The target is a transposase IS200-like domain-containing protein from Spirochaetota, and the sequence used here may be a single domain of it.

Target sequence: MRHSRILSEGSWYHVFAKINRGECIFDNKEIKRLFLKVVLRAKTKARHPYKFEIANFCIMGNHIHFLIRPAKGESLSKIMQWILSVFAIHYNKIIQANGHVWHDRFKSVIINTIRQFILVYEYISNNPIKAGLCTLSSAYQYCGEYFISKDDFRIIEKDFKF

The site lies toward its C-terminal end. One helix presents I114, R115, I118, L119, Y121 and E122, another supplies E145 and I148, and a loop carries D151, F153, K158, F160 and F162. The binder is an 85-residue minibinder that meets this surface mainly through its second and third helices.

Starting binder sequence: MLEQIVRNPTPKQIAFLSKLLMSVAEKDPKVAEKILNLVEKIEKEGSVSKEEIEDMKKEMRKFIRNKDLSPELTDMARYFIKHIL

Predicted starting complex, target first:
């Protein structure tokens, strides 16, 4: 008997990555914008564009969250390593520095049920509210609900399934 | 309509459902759990009975009457009853 999860597709993951030493580098809006440009570039680059879906995300002062699904045949590790390392290269150029930008490798938790998906979705949307960055997640430009509110599907997947 | 959302959600539908569930849970975790159980049953079994939908509508109307909700949560709960259930 097959699992109730979508077996012909890749799995959804909750991904978390933290900046080294807890530095709040993302308090600078230009650095948040850089990160989003790198994420978009991962999907749209001419050489070997990665295929993945993002259902929700947020960029916090010192960390990021994704609710992300690599397409069948894609590697979550390769996608995330590319995003984090390309961001780090550009960030270090901007601040004229060397060294590690990210604290460690990203962390991931597989999402196996619709209940888990909905709860993680809510957790991600609520993160900026809990941090005092906004009173409504749709008003915070650096999270998924803002993009959804603007019908902007360059990063957020328009036609996904659980 | 809930069955369709569970099968093929739009981003706005998921954002609405997630926000509704968080807001309901803050007022009455038991009502939020009932909504989640209904969603899980649809995921596992593909459908729920008309009686289960009507029972959920009754629970949501009771929630609206008895819990002194903000105008925003009241509007979301009414939308859920009318357009999703």
């Amino acid at each position: 008997m097959r699992h109730s999860r979508i077996l012909s597709e890749g799995s959804w993951y909750h991904v978390f990555a933290k900046i080294n030493r807890g530095e709040c580098i993302f308090d600078n809006k230009e650095i948040k914008r850089l990160f989003l440009k790198v994420v978009l570039r991962a999907k749209t680059k001419a050489r070997h564009p990665y295929k993945f879906e993002i259902a929700n995300f947020c960029i916090m002062g010192n960390h990021i969250h994704f609710l992300i699904r690599p397409a069948k045949g894609e590697s979550l590790s390769k996608i995330m390593q590319w995003i984090l390392s390309v961001f780090a290269i550009h960030y270090n150029k901007i601040i004229q520095a060397n060294g590690h930008v990210w604290h460690d490798r990203f962390k991931s938790v597989i999402i196996n049920t619709i209940r888990q998906f909905i709860l993680v979705y809510e957790y991600i949307s609520n993160n900026p509210i809990k941090a005092g960055l906004c009173t409504l997640s749709s008003a915070y430009q650096y999270c998924g609900e803002y993009f959804i509110s603007k019908d902007d599907f360059r990063i957020i997947e328009k036609d996904f399934k659980f | 309509m809930l069955e369709q959302i569970v099968r093929n959600p739009t981003p706005k539908q998921i954002a609405f459902l997630s926000k509704l569930l968080m807001s309901v849970a803050e007022k009455d975790p038991k009502v939020a759990e009932k909504i989640l159980n209904l969603v899980e049953k649809i995921e596992k079994e593909g459908s729920v009975s008309k009686e289960e939908i009507e029972d959920m509508k009754k629970e949501m109307r009771k929630f609206i009457r008895n819990k002194d909700l903000s105008p925003e949560l009241t509007d979301m709960a009414r939308y859920f009853i009318k357009h999703i259930l």

All structures and outcomes here are computed predictions, with no experiment behind them. Each design is made from the running best and compared with it, beginning with this starting sequence.

## S18E

What happens when S18E puts an acid in the binder's second helix? Predicted binding is far weaker. The serine rests against target Y121 and E122, whereas the mutant cannot be placed reliably. Glutamate probably needs more room than is available, and its charge may also repel E122.

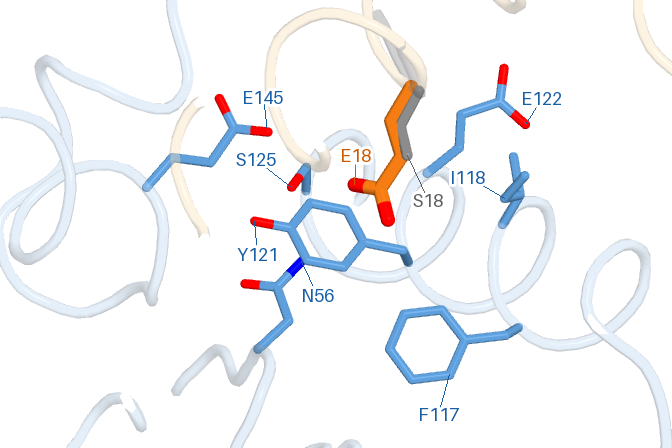
S18E laid onto the earlier pose near target Y121 and E122, with the old side chain gray, the new one orange and target residues blue. The close-ups each come from a single predicted structure, whose polar contacts are dashed; the text goes by what most predictions agree on, which may be fewer bonds.

## E40W

How does a tryptophan in the third helix, E40W, fare? The modelled interface deteriorates sharply. Binder E40 lies along target R115 and forms a salt bridge with it. Tryptophan cannot pair with that charge and finds no lasting contact, and binder N37 also loses its hydrogen bond to R115.

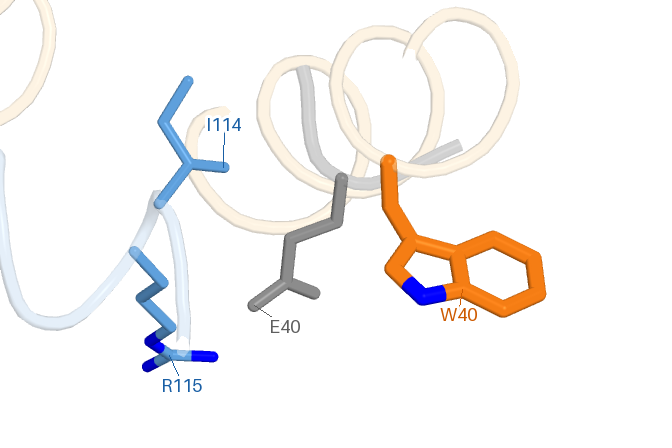
E40W beside target I114 and R115.

## R7P/K12L/I14M/L21P

What does R7P/K12L/I14M/L21P do across the first two helices? It gives a much poorer predicted binder, with no dependable pose. K12L removes the charge that pairs with target D151, and I14M reshapes a side chain nestled against target Y121, F160 and F162. Both prolines land in helices, which proline tends to disrupt. Any of these could contribute.

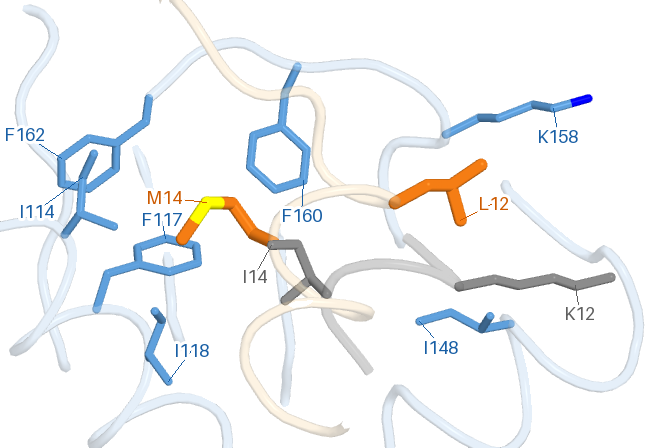
I14M and K12L, with target residues including I148, F160 and F162.

## P11R

Is there a place for arginine at the start of the second helix, as in P11R? Predicted affinity is far lower. The proline sits against target I148, F153 and K158. Arginine reaches further, hydrogen bonding to target Y121 and the backbones of target A55 and E157. Meanwhile, binder K12 loses its salt bridge, I14 leaves target F162, and N37 lets go of target R115. Accommodating the long side chain seems to cost more than its new bonds return.

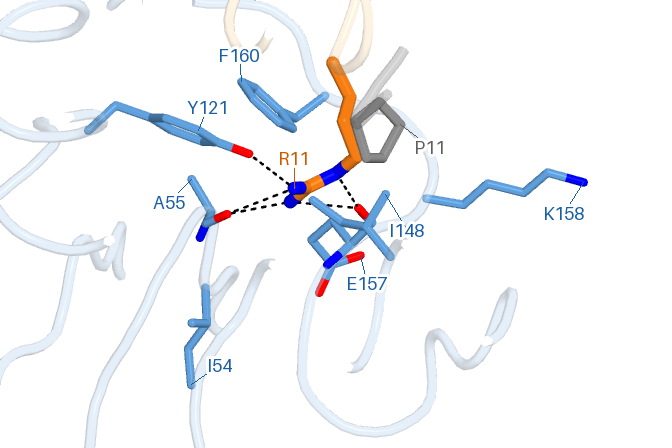
P11R among target A55, Y121, I148, E157 and K158.

## S18F

Does an aromatic ring suit the second helix in S18F? The modelled interface deteriorates badly. Where serine touches target Y121 and E122, phenylalanine meets F117, I118, Y121 and F160. Those are suitable hydrophobic partners, but the binder shifts, separating its P11 from target F153 and its I14 from F160 and F162. The ring appears to fit only by displacing its neighbors.

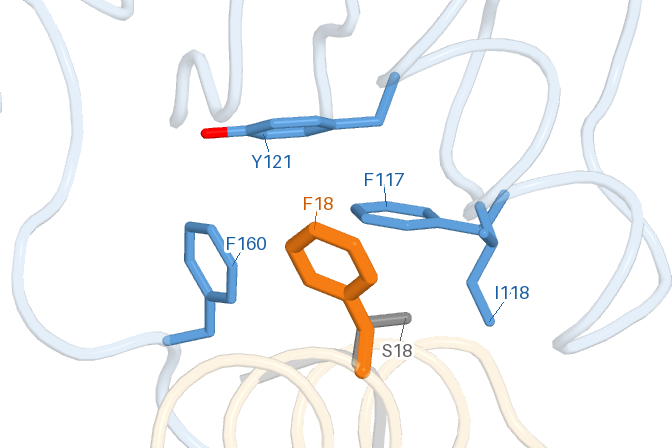
S18F with target F117, I118, Y121 and F160, the old binder laid onto the new pose.

## N8Y/P9S/P11D/I14E

What about N8Y/P9S/P11D/I14E, where a loop leads into the second helix? Predicted binding is much weaker, and no convincing complex forms. Binder P9, P11 and I14 normally cover a patch that includes target I148, F153, F160 and F162. Polar and acidic replacements are probably poor partners for that oily surface, though their separate effects are unknown.

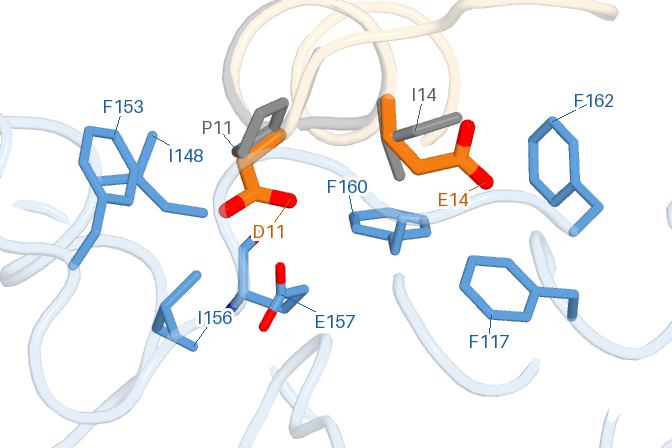
I14E and P11D laid onto the earlier pose near target I148, F153, F160 and F162.

## N8D/A15E/K19I/L36K

How does the binder respond to N8D/A15E/K19I/L36K? Its predicted affinity is far lower, and its placement becomes uncertain. Binder A15 normally lies against target Y121 and E145, and binder L36 against R115. The mutations would put an acid beside an acid and a base beside a base, so repulsion is a plausible cause.

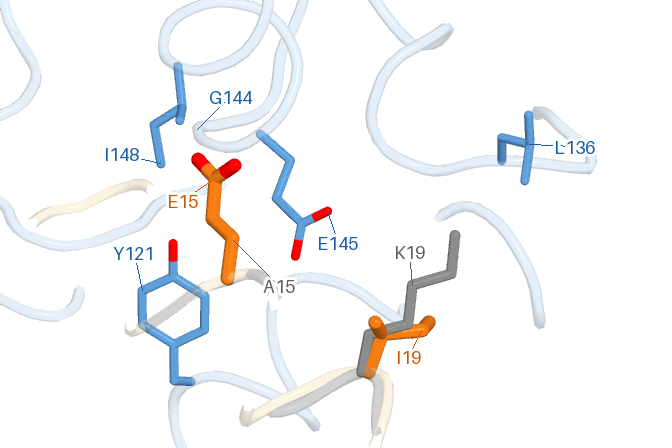
A15E and K19I laid onto the earlier pose near target Y121, L136 and E145.

## L17A/L21A/E33I/L36Y

What follows from changing the second and third helices with L17A/L21A/E33I/L36Y? This is a far poorer predicted binder that lacks a well-defined pose. E33I gives up a salt bridge to target R115, and L36Y puts a bulky ring by the same arginine. Binder L17 and L21 only graze target I118, but trimming them might loosen the binder's own core.

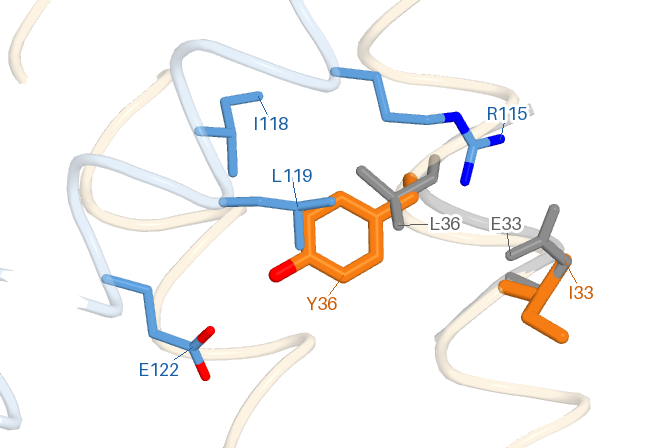
L36Y and E33I laid onto the earlier pose near target R115, I118 and L119.

## E40K

What does a charge reversal, E40K, do in the third helix? Predicted binding is far weaker. The salt bridge to target R115 gives way to neighboring positive charges, and binder N37 again loses its hydrogen bond. Together with E40W, this suggests that position 40 needs its negative charge.

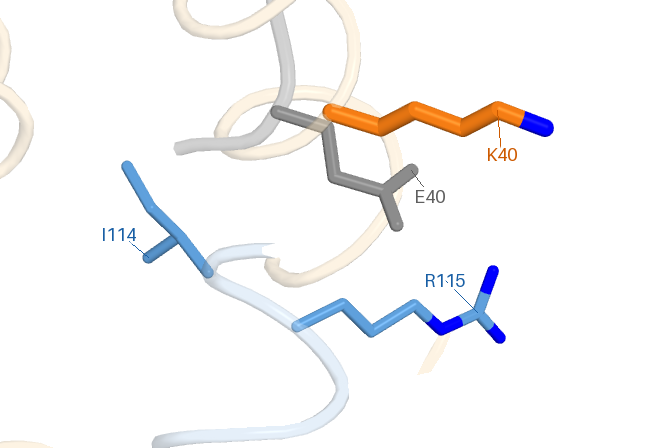
E40K next to target I114 and R115.

## E43H

How does histidine do further along that helix, in E43H? The modelled interface improves, and this design becomes the running best. Histidine loses the glutamate's hydrogen bond to the backbone of target I114 but stays against that residue, which binder E40 now touches too. Closer packing around I114 may outweigh the lost bond.

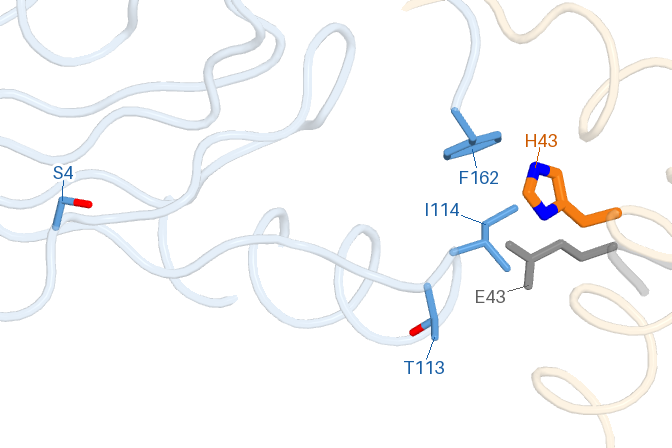
E43H with target T113, I114 and F162.

## I5A

Does shortening a first-helix side chain with I5A matter? Predicted affinity is about the same, so the mutation is not kept. The isoleucine only brushes target F162 and alanine makes no consistent contact, so there seems to be little to lose.

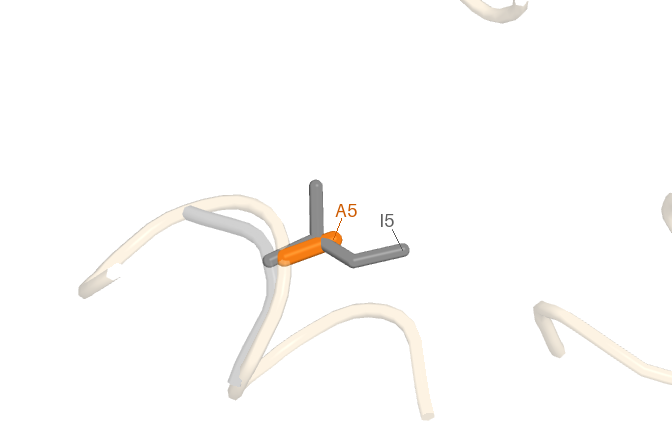
I5A, with no target residue near enough to draw.

## M22G

What if M22G removes a side chain from the second helix altogether? Predicted binding is stronger, and M22G joins E43H in the running best. Methionine leans on target E122, while glycine hardly reaches it. Clearing a greasy group away from an acid may help, but the contacts alone do not explain the gain.

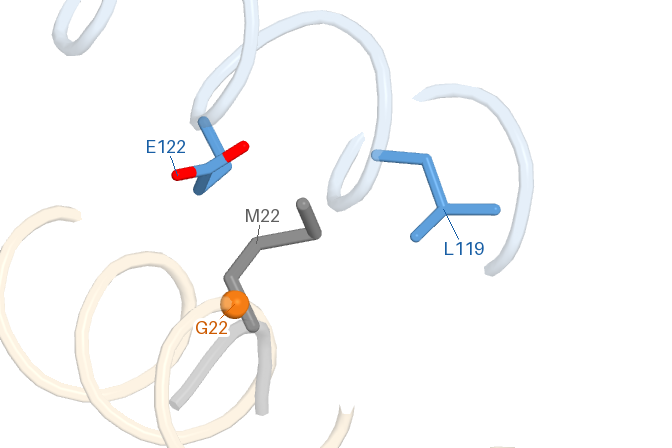
M22G near target L119 and E122.

## P11A

How does alanine compare with proline in P11A? The modelled interface is about as good, and the running best keeps proline. Alanine retains target I148 and K158 but not F153, and binder E40 slips off I114. Backbone hydrogen bonds appear from binder A11 to target K158 and from binder P9 to F160, perhaps balancing those losses.

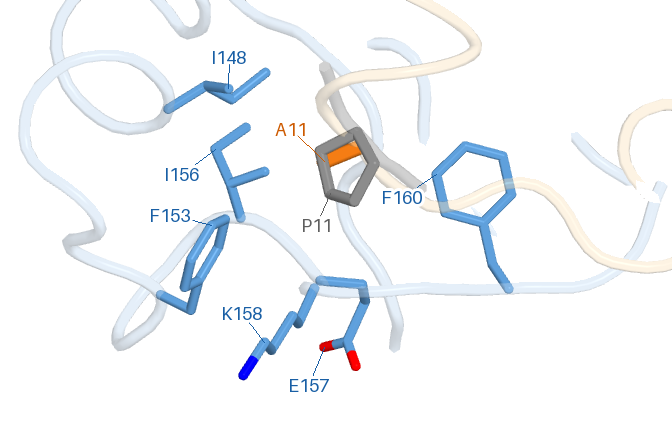
P11A among target I148, F153, K158 and F160.

## I5D

What does an acid in the first helix, I5D, bring? Predicted affinity is lower. Like alanine, aspartate has no stable contact with the target. Here, though, binder P9 loses target F162 and binder I14 loses both F160 and F162, even as H43 picks up F162. Since alanine is tolerated, the likely trouble is a charge near this aromatic patch, or aspartate's poor fit in helices.

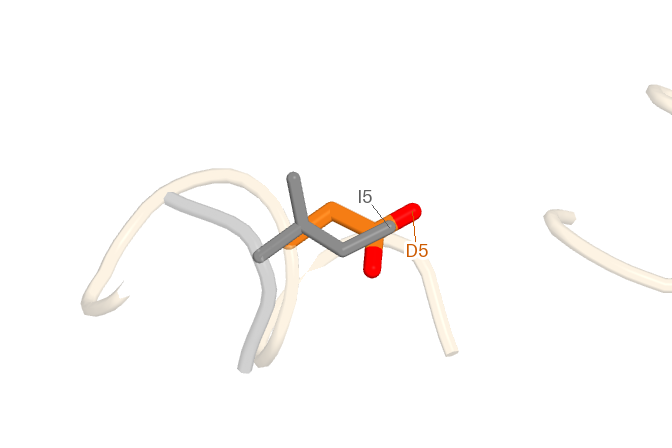
I5D, with no target residue within drawing range.

## L21V/E26K/E40D/H43E

What comes of L21V/E26K/E40D/H43E, which includes a return to glutamate at position 43? It is a better predicted binder, and all four mutations enter the running best. Binder V21 keeps contact with target I118, and the shorter D40 keeps the R115 salt bridge. E43 regains its hydrogen bond to the target I114 backbone and also touches T113, while position 26 stays off the interface.

Nearby, binder L17 and V39 settle against target I118, and binder L36 reaches L119. This broader hydrophobic packing may explain the gain, but no single mutation can be credited.

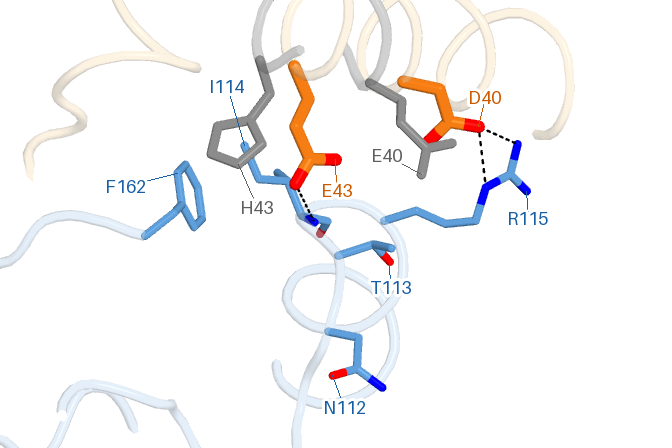
H43E and E40D beside target T113, I114 and R115.

## S18Y

How does S18Y, which offers both a ring and a hydroxyl, turn out? Predicted binding is much weaker. Tyrosine keeps the serine's contacts with target Y121 and E122, adds S125 and hydrogen bonds to E145. However, the binder moves: its K12 loses target I148 and D151, and its P11 trades F153 for F160. All three larger residues tried at position 18 fare badly, which points to limited space.

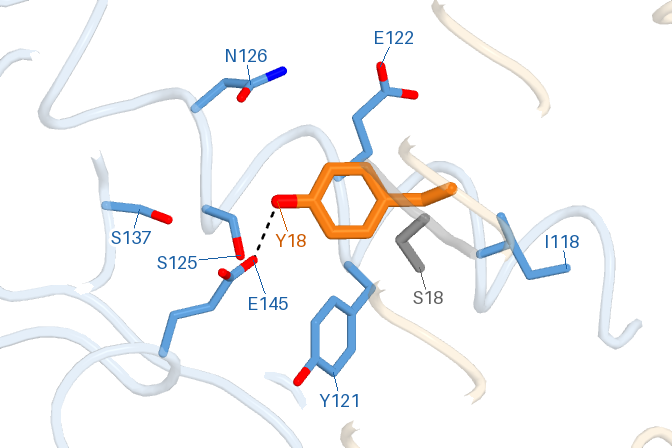
S18Y among target Y121, E122, S125 and E145.

## A15Q/L17F/L36F/D40E

What is the effect of enlarging side chains with A15Q/L17F/L36F/D40E? The modelled interface deteriorates greatly. Binder Q15 hydrogen bonds to target E145 but loses the alanine's contact with Y121. Both phenylalanines keep the leucines' partners, and E40 still pairs with target R115. Yet binder V21 and V39 come away from target I118, and N37 loses its bond to R115, as though the added bulk props the surfaces apart.

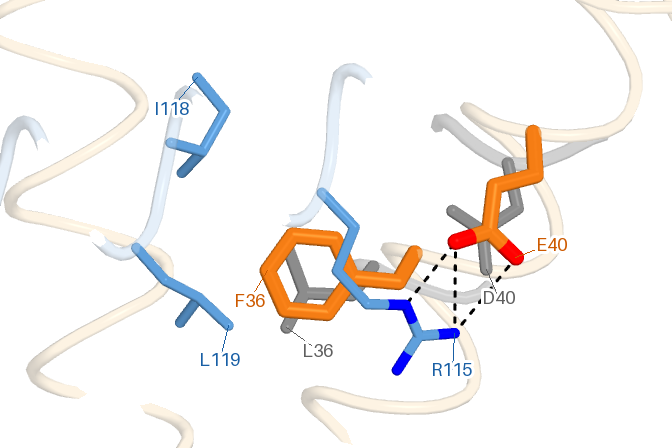
L36F and D40E with target R115, I118 and L119.

## V6Y/A15L/L36E/D40N

Where does V6Y/A15L/L36E/D40N, spread over three helices, leave the binder? Predicted affinity is far lower, with no trustworthy bound arrangement. L36E puts a charge where leucine meets target R115, I118 and L119, and D40N neutralizes a salt bridge partner of R115. A15L adds bulk by target Y121 and E145, and V6Y does so at the interface's edge. Their contributions cannot be separated.

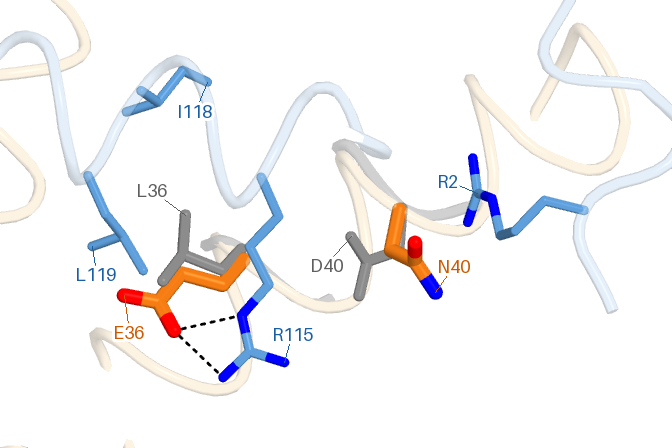
L36E and D40N near target R115, I118 and L119.

## What this target wants

The best design overall comes from the L21V/E26K/E40D/H43E step. It differs from the start by L21V/M22G/E26K/E40D and is a far better predicted binder, with a confidently modelled interface.

Best binder sequence: MLEQIVRNPTPKQIAFLSKLVGSVAKKDPKVAEKILNLVDKIEKEGSVSKEEIEDMKKEMRKFIRNKDLSPELTDMARYFIKHIL

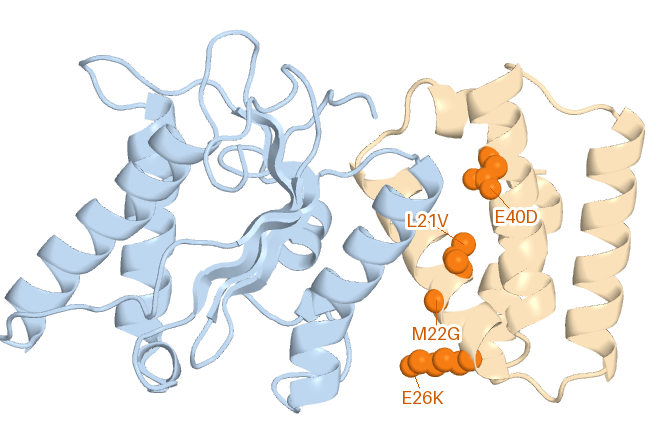
The whole final complex, with the target pale blue, the binder pale orange and side chains that differ from the start as orange spheres.

The predictions favor compact, nonpolar side chains against the target's aromatic loop and nearby Y121 and I148. Binder P9, P11 and I14 do this job, with alanine acceptable at 11, while K12 pairs with target D151. Facing target Y121 and E122, they favor small residues: serine at 18, glycine at 22 and probably alanine at 15, which changes only alongside other positions.

Around target R115, the favored arrangement is an acid at binder position 40, supported by E33 and N37. Binder L17, V21, L36 and V39 cover target I114, I118 and L119 with medium-sized aliphatic side chains. Position 43 lies against I114, and both histidine and glutamate appear there in improved designs.

The predictions disfavor bulk at 18, arginine at 11, aspartate at 5 and loss of the negative charge at 40. The combined mutations also caution against charging the hydrophobic contacts or putting proline within a helix. A larger side chain can gain contacts of its own and still lower predicted affinity, so check what its neighbors lose.